Interface edits in a minibinder against the FAD-binding domain of carbon monoxide dehydrogenase

The starting design is a 72-residue, three-helix minibinder that lays its second and third helices across its target, the FAD-binding PCMH-type domain of the carbon monoxide dehydrogenase medium chain from Hydrogenophaga pseudoflava. All structures and outcomes here are computed predictions, and none has been checked by experiment.

Target sequence: MIPPRFEYHAPKSVGEAVALLGQLGSDAKLLAGGHSLLPMMKLRFAQPEHLIDINRIPELRGIREEGSTVVIGAMTVENDLISSPIVQARLPLLAEAAKLIADPQVRNRGTIGGDIAHGHPGNDHPALSIAVEAHFVLEGPNGRRTVPADGFFLGTYMTLLEENEVMVEIRVPAFAQ

Starting binder sequence: SREIRRAARRMHRAIDEAVADFARRDPDPEQRRLFEQAAGSIRRAIRLFARFGLFDERAFRRVLQVMVRLFQ

Computed backbone of the complex, before any changes:
Amino acid sequence: MIPPRFEYHAPKSVGEAVALLGQLGSDAKLLAGGHSLLPMMKLRFAQPEHLIDINRIPELRGIREEGSTVVIGAMTVENDLISSPIVQARLPLLAEAAKLIADPQVRNRGTIGGDIAHGHPGNDHPALSIAVEAHFVLEGPNGRRTVPADGFFLGTYMTLLEENEVMVEIRVPAFAQ
Amino acid sequence: SREIRRAARRMHRAIDEAVADFARRDPDPEQRRLFEQAAGSIRRAIRLFARFGLFDERAFRRVLQVMVRLFQ
């Protein structure tokens, strides 16, 4: 039996990731979040020709303040929200939500951006994002656009995120202090 | 506060009604499971916002409306 083959890409910027999506089309999948690629690679039916790993793009990580807005990189995991001094000070509700959503093992597997982009109606992040009046920054081949959470979810597993876009960050208004 | 608790109870009842209405459509088992999971997520968010004194009933009615729309 011939082992499965794929090409692995690790772009260093969001722009490079978007360019790869445009060049490779439907033959490529983004790899975001998770601790292990190996379980997915063991399934012959889940063998894309190209994997685009966005885990190492620095811009997608980190939590910062911009005025009255807390900016959360799309690759942020639950434990990052819990431990962030910025989130604890400006959005303590999100830190508490992260503690309640999953046990510790699950908290480090998924990213907030991946959960939102997946659009699973049973997940907690979509409902929370609408309730806190979040906005999502998406980058595609024609640049960036910012969309409110309230209009982002179109149906079960359907969102405004296009196949050639990458979710960059989640922007949340800080509570008045 | 007493008013926040009352508003949260009204929202929990609205969610119960939405679940019952969806069940009456006789959806397939997966769609029913997903709807009930989404309702659970909204209930958890309501309890959390109420504990922080930040509960706004109008905001959560919009969240519920979005949920219902996702399953049309």

On helix 2, binder Leu48, Phe49 and Phe52 surround target Leu93, while Ser41 and Arg44 make polar contacts with target Asp124. Helix 3 runs from target Ala131 and Ile130 to the loops carrying Phe153 and Pro121, with binder Arg62 pairing with target Glu133. Throughout, residues numbered up to 72 are the binder's and higher numbers are the target's. Each mutant is made from, and compared with, the best design so far, called the working design.

Ala23→Glu + Ala50→Glu + Asp56→Asn ranks about level with the starting design and is not kept. The original residues, in helix 1, helix 2 and the following loop, have no stable contact with the target. The mutant cannot be placed reliably, so its contacts are unknown.

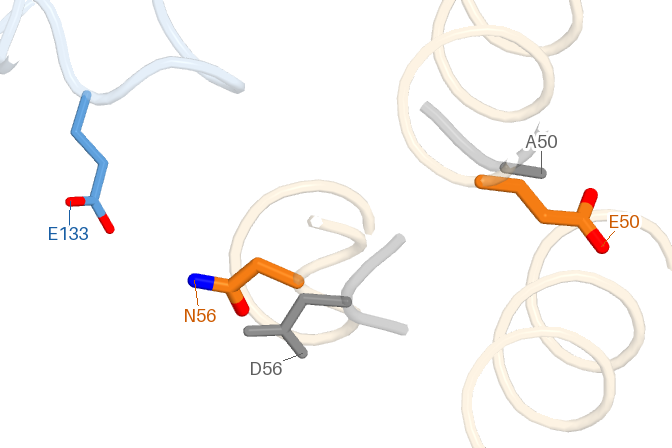
Asp56→Asn and Ala50→Glu are shown with target Glu133, with old side chains in gray, new ones in orange and target residues in blue. Each close-up shows one of several predicted models, with close polar atoms joined by dashes; the discussion ignores those that don't recur across predictions.

Phe49→Tyr + Phe52→Leu + Phe60→Leu is inferior by the score. The three original rings cover a largely nonpolar target surface that includes Pro92, Leu93, Ala131 and Val132. Changing them together may disturb that fit, but the new pose is too uncertain to tell.

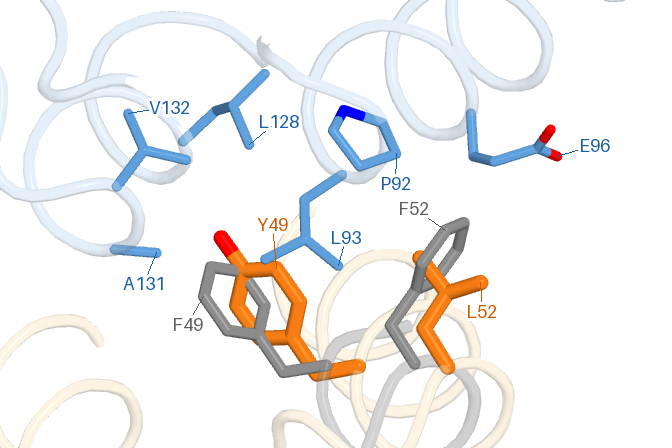
Phe49→Tyr and Phe52→Leu are shown with target Pro92, Leu93, Glu96, Leu128, Ala131 and Val132.

With Arg44→His + Phe49→Gln + Leu70→Arg, the design is less likely to bind, by the model. The edits replace the salt-bridge partner of target Asp124 and put polar groups where hydrophobic side chains met target Leu93 and Phe153. Any of these could be costly, and no dependable pose separates them.

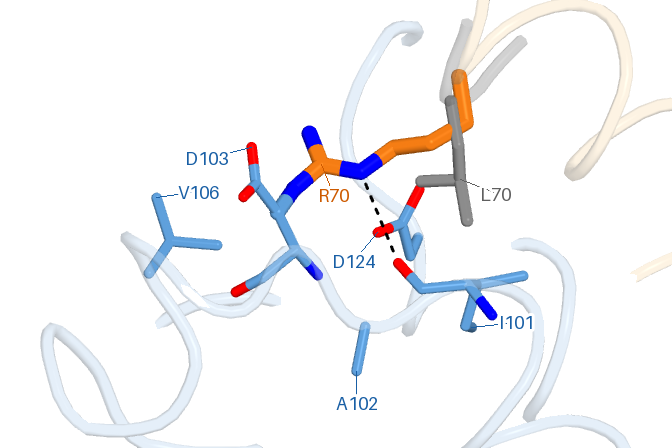
Leu70→Arg is shown with the old binder laid onto the new pose, alongside target Ile101, Ala102, Asp103, Val106 and Asp124.

Ala38→Leu + Phe52→Tyr, both in helix 2, ranks lower. Ala38 rests against target Pro121, and Phe52 against Pro92, Leu93 and Glu96. Extra bulk at the first site or a hydroxyl at the second may fit poorly, although the mutant's placement is unresolved.

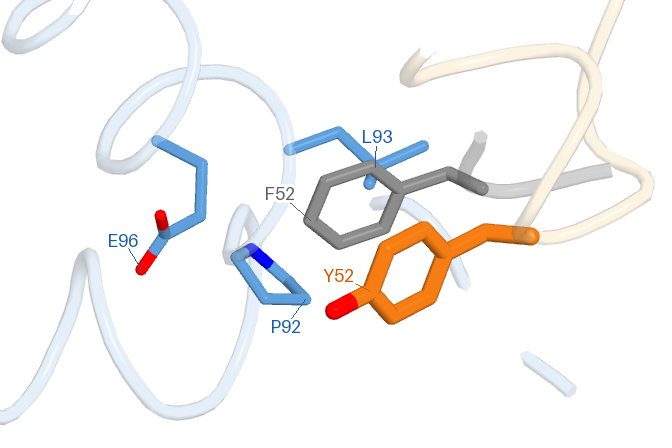
Phe52→Tyr is shown with target Pro92, Leu93 and Glu96.

The mutant Phe49→Leu + Ala50→Glu is inferior by the score. It loses the ring lying on target Leu93, Ala131 and Val132, and yields no trustworthy pose. Because Ala50 has no lasting target contact and its edit appeared earlier in a neutral mutant, Leu49 is the likelier cause.

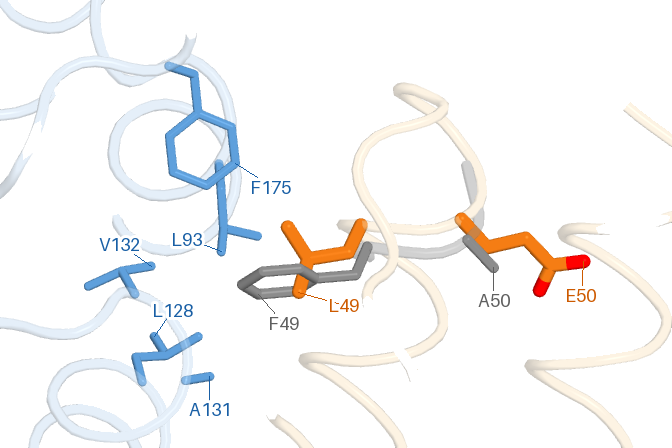
Phe49→Leu and Ala50→Glu are shown with target Leu93, Leu128, Ala131, Val132 and Phe175.

Leu34→Thr + Leu54→Ile leaves the ranking essentially unchanged. Position 34, in helix 2, shifts from target His120 to Pro121, while Ile54 in the loop keeps target Phe175 and adds Leu93. This rearranged packing brings no clear advantage, and the edits are dropped.

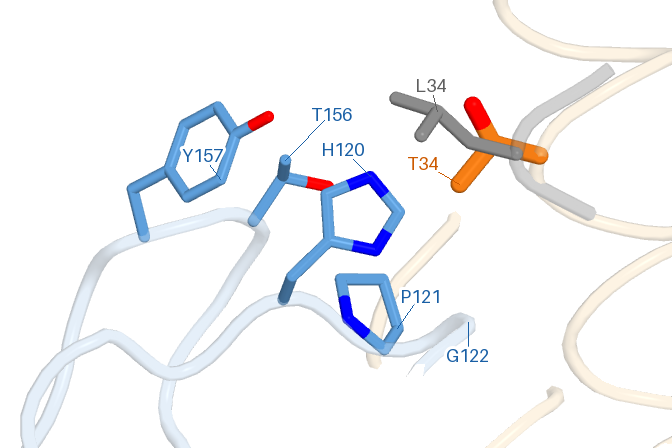
Leu34→Thr is shown with target His120, Pro121, Gly122, Thr156 and Tyr157.

Ala38→Tyr + Ser41→Tyr + Leu70→Ser ranks lower. The small Ala38 and Ser41 sit against the target's Pro121–Asp124 segment, where the serine hydrogen-bonds to Asp124 and the Gly122 backbone. Two tyrosines may crowd this spot, and Ser70 offers little nonpolar surface to target Phe153, but there is no reliable pose to test either idea.

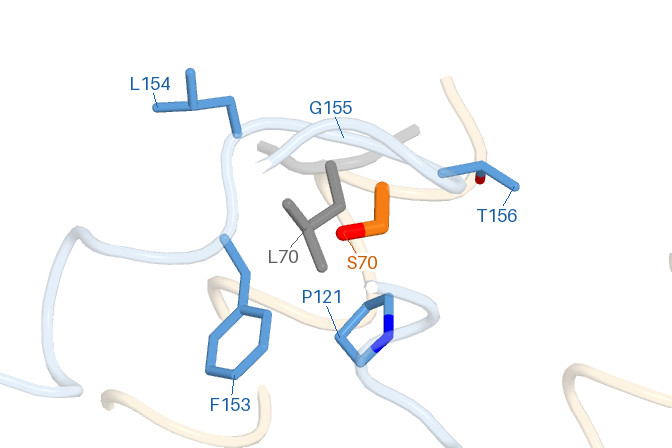
Leu70→Ser is shown with target Pro121 and Phe153 through Thr156.

Ala45→Leu + Leu54→Gln + Asp56→Arg is far more likely to bind, by the model, and becomes the working design. In helix 2, Ala45 only grazes target Leu128, whereas leucine reaches both Ala127 and Leu128. In the loop, Gln54 keeps the contact with target Phe175, and Arg56 replaces an unengaged aspartate, forming a salt bridge to target Glu133 and leaning on Phe175. Fuller hydrophobic packing and a complementary charge plausibly outweigh the loss of the Ser41 bond to target Gly122, though no single edit can take the credit.

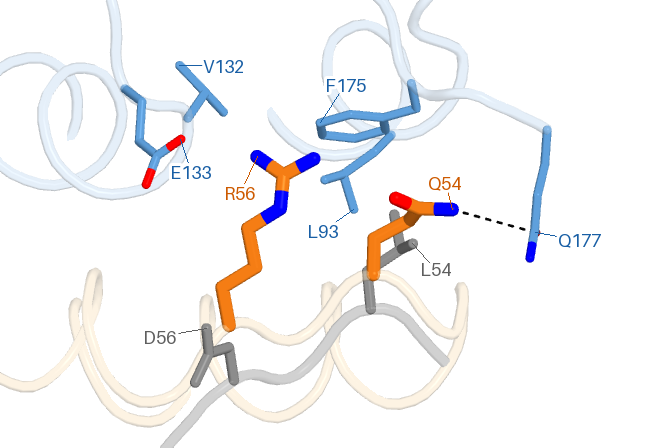
Leu54→Gln and Asp56→Arg are shown with target Leu93, Val132, Glu133, Phe175 and Gln177.

Ala50→Glu + Leu70→Met ranks higher, and both edits are carried forward. Position 50 still has no consistent partner on the target. Met70, near the end of helix 3, touches target Pro121, Phe153 and Gly155 as leucine did, and its backbone bonds to that of Thr156. Binder Ala38 also settles onto Pro121. Flexible methionine may suit these loops, but such similar contacts do not clearly explain the gain.

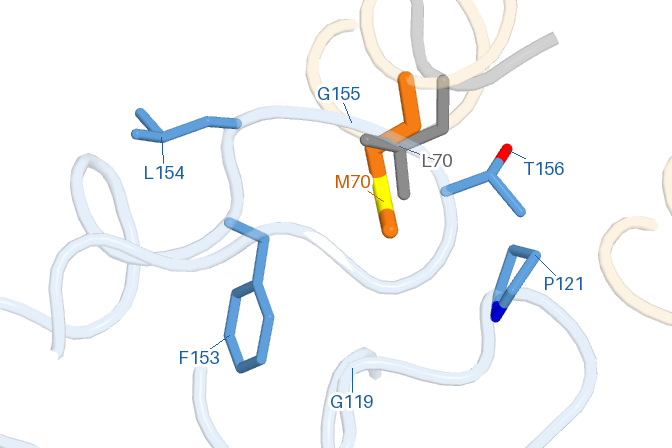
Leu70→Met is shown with target Gly119, Pro121 and Phe153 through Thr156.

For Ala59→Asp + Met67→Ile, both in helix 3, the score is much the same, and the working design stands. Asp59 trades packing on target Ala131 for a negative charge beside Glu133, and the Arg56–Glu133 and Arg62–Asp150 salt bridges disappear. Ile67 only brushes target Pro121. New contacts from binder Leu34 to target His120, Thr156 and Tyr157 may compensate.

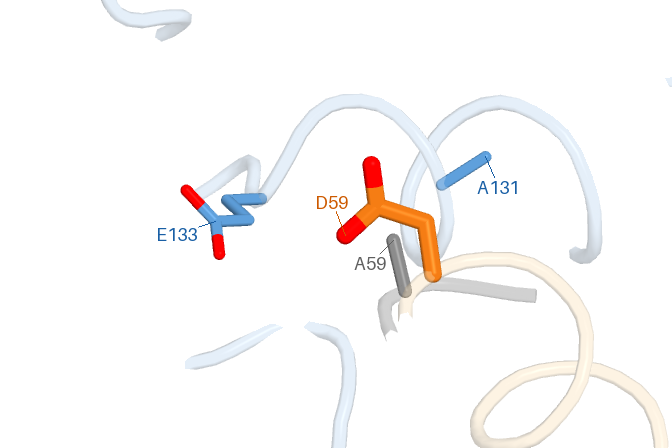
Ala59→Asp is shown with target Ala131 and Glu133.

Gln37→Leu + Ala38→His + Phe49→Leu, all in helix 2, is markedly inferior by the score. Position 37 remains marginal, and His38 gains a hydrogen bond to the target Pro121 backbone. However, Leu49 scarcely reaches target Leu93 and Ala131, binder Leu48 leaves Leu100, and Met70 leaves Pro121 and Phe153. Packing thus seems to loosen at both ends of the interface, with no one edit isolated as the cause.

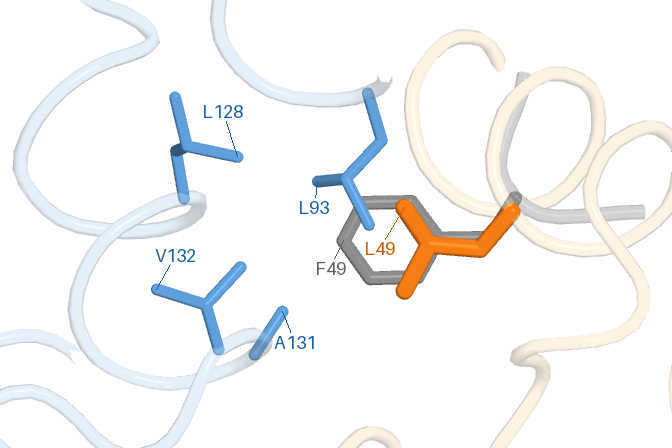
Phe49→Leu is shown with target Leu93, Leu128, Ala131 and Val132.

Met11→Ile + Ala59→Asp is about as likely to bind as the working design, by the model, and is set aside. Position 11, in helix 1, stays off the interface. Asp59 again lies near target Glu133 and the Arg56 salt bridge again breaks, suggesting a local electrostatic cost that added contacts from binder Leu34 may offset.

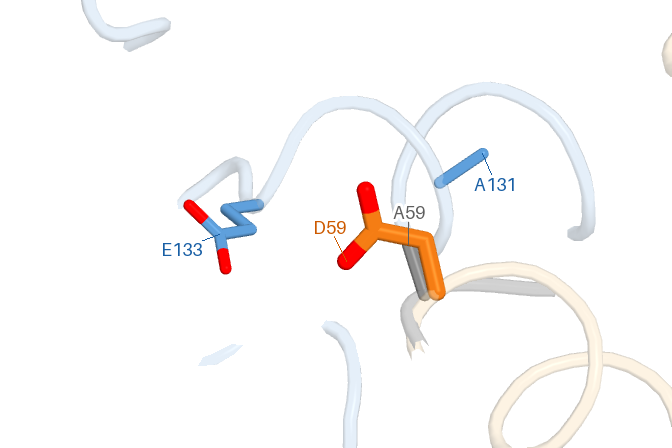
Target Ala131 and Glu133 are drawn with the Ala59→Asp edit.

Phe49→Ala + Met70→Gln makes no appreciable difference to the rank and is not adopted. Ala49 retains only target Leu93, while Gln70 stays against Phe153 and Gly155 and hydrogen-bonds to the Gly155 backbone. A ring at position 49 is therefore dispensable in this combination, and side-chain size alone cannot explain the poor showing of the Leu49 mutants.

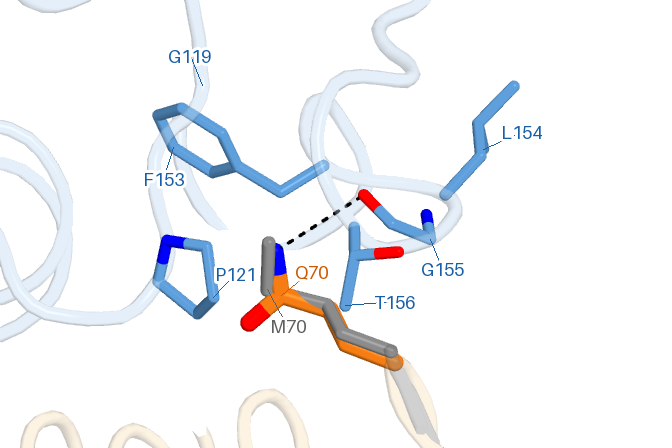
Met70→Gln is shown with target Gly119, Pro121 and Phe153 through Thr156.

Phe49→Tyr + Gln54→Lys is comparable by the score, so the working design is unchanged. Tyr49 keeps target Leu93 but gives up Leu128, Ala131 and Val132. In the loop, Lys54 holds Leu93 and adds target Gln177, and Arg56 bonds to the Ala176 backbone, perhaps balancing the loss.

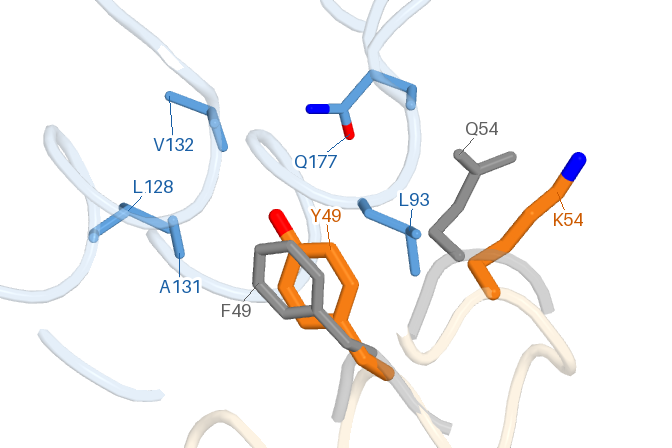
Phe49→Tyr and Gln54→Lys are shown with target Leu93, Leu128, Ala131, Val132 and Gln177.

Phe49→Tyr + Val66→Tyr ranks slightly higher and becomes the working design. Tyr49 again touches only target Leu93. On helix 3, where valine met just Ile130, Tyr66 spreads over target Pro126, Ala127, Ile130 and Phe153. Binder Leu45 moves from target Ala127 to Ala97, and the Arg44–Asp124 salt bridge is lost. Since Tyr49 gave no gain alongside Lys54, the broad ring on this nonpolar patch is the more plausible source of the small improvement, although it is not tested alone.

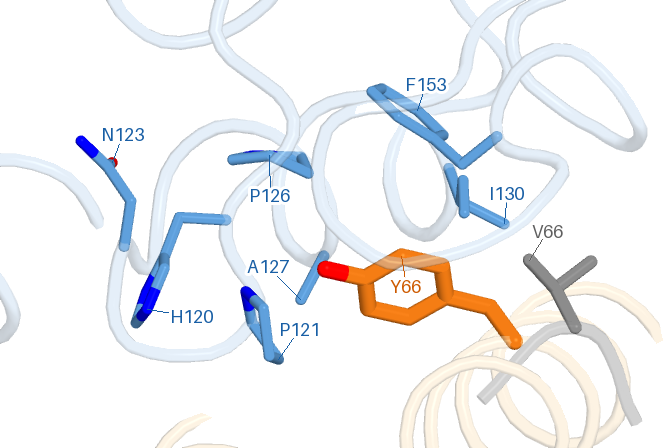
Val66→Tyr is shown with target Pro121, Pro126, Ala127, Ile130 and Phe153.

With Leu48→Ile + Arg62→Pro, the design is much less likely to bind, by the model. Ile48 keeps target Glu96, Ala97 and Leu100 but loses Leu93. Pro62 cannot form arginine's salt bridges to target Glu133 and Asp150, and the Arg56 bridge goes too. Proline also lacks a backbone amide hydrogen and may distort helix 3, though the two edits' effects cannot be separated.

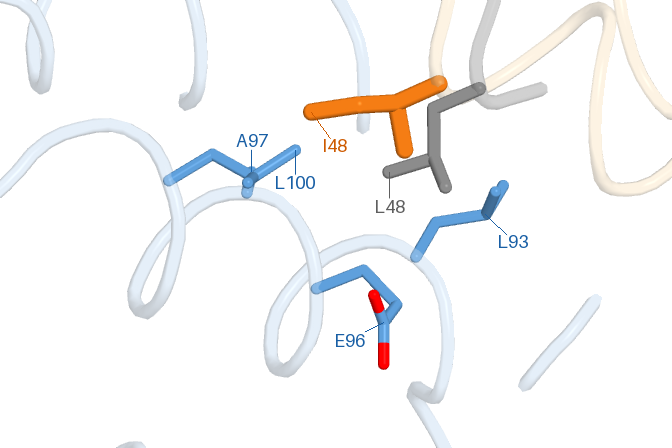
Leu48→Ile is shown with target Leu93, Glu96, Ala97 and Leu100.

The best design overall carries Ala45→Leu + Phe49→Tyr + Ala50→Glu + Leu54→Gln + Asp56→Arg + Val66→Tyr + Leu70→Met. It ranks far higher than the start, and its interface is predicted with confidence.

Final binder sequence: SREIRRAARRMHRAIDEAVADFARRDPDPEQRRLFEQAAGSIRRLIRLYERFGQFRERAFRRVLQYMVRMFQ

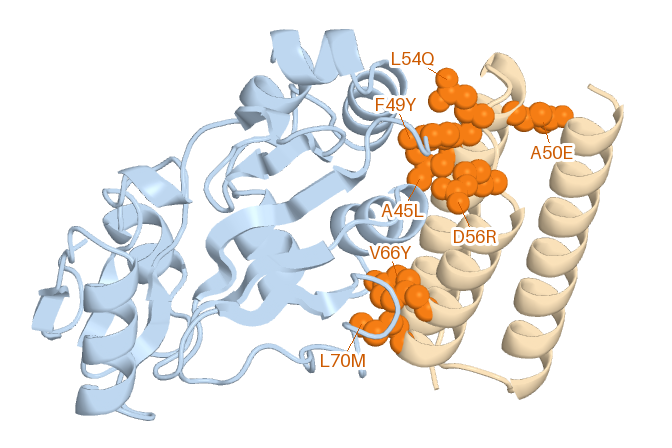
The whole final complex is shown with the target in pale blue, the binder in pale orange and side chains that differ from the start as orange spheres.

Against this target, the predictions favor a broad hydrophobic face bordered by positive charge. On helix 2, that means leucines at 45 and 48 against the target helix bearing Ala97, with Phe52 and either phenylalanine or tyrosine at 49 on target Leu93, although alanine at 49 is tolerated in one pairing. On helix 3, they favor Phe60 and Val63 around target Ala131, probably a tyrosine at 66 reaching Pro126 and Phe153, and Met70 and Phe71 by Pro121. Arginines at 56 and 62 complement the acidic patch of target Glu133 and Asp150, while the small Ser41 hydrogen-bonds to Asp124.

The predictions disfavor mutants with bulky residues at 38 or 41, leucine at 49, arginine or serine at 70, or isoleucine at 48 together with proline at 62, though each of these is seen only alongside other edits. Aspartate at 59 brings no benefit and accompanies the loss of a salt bridge to target Glu133.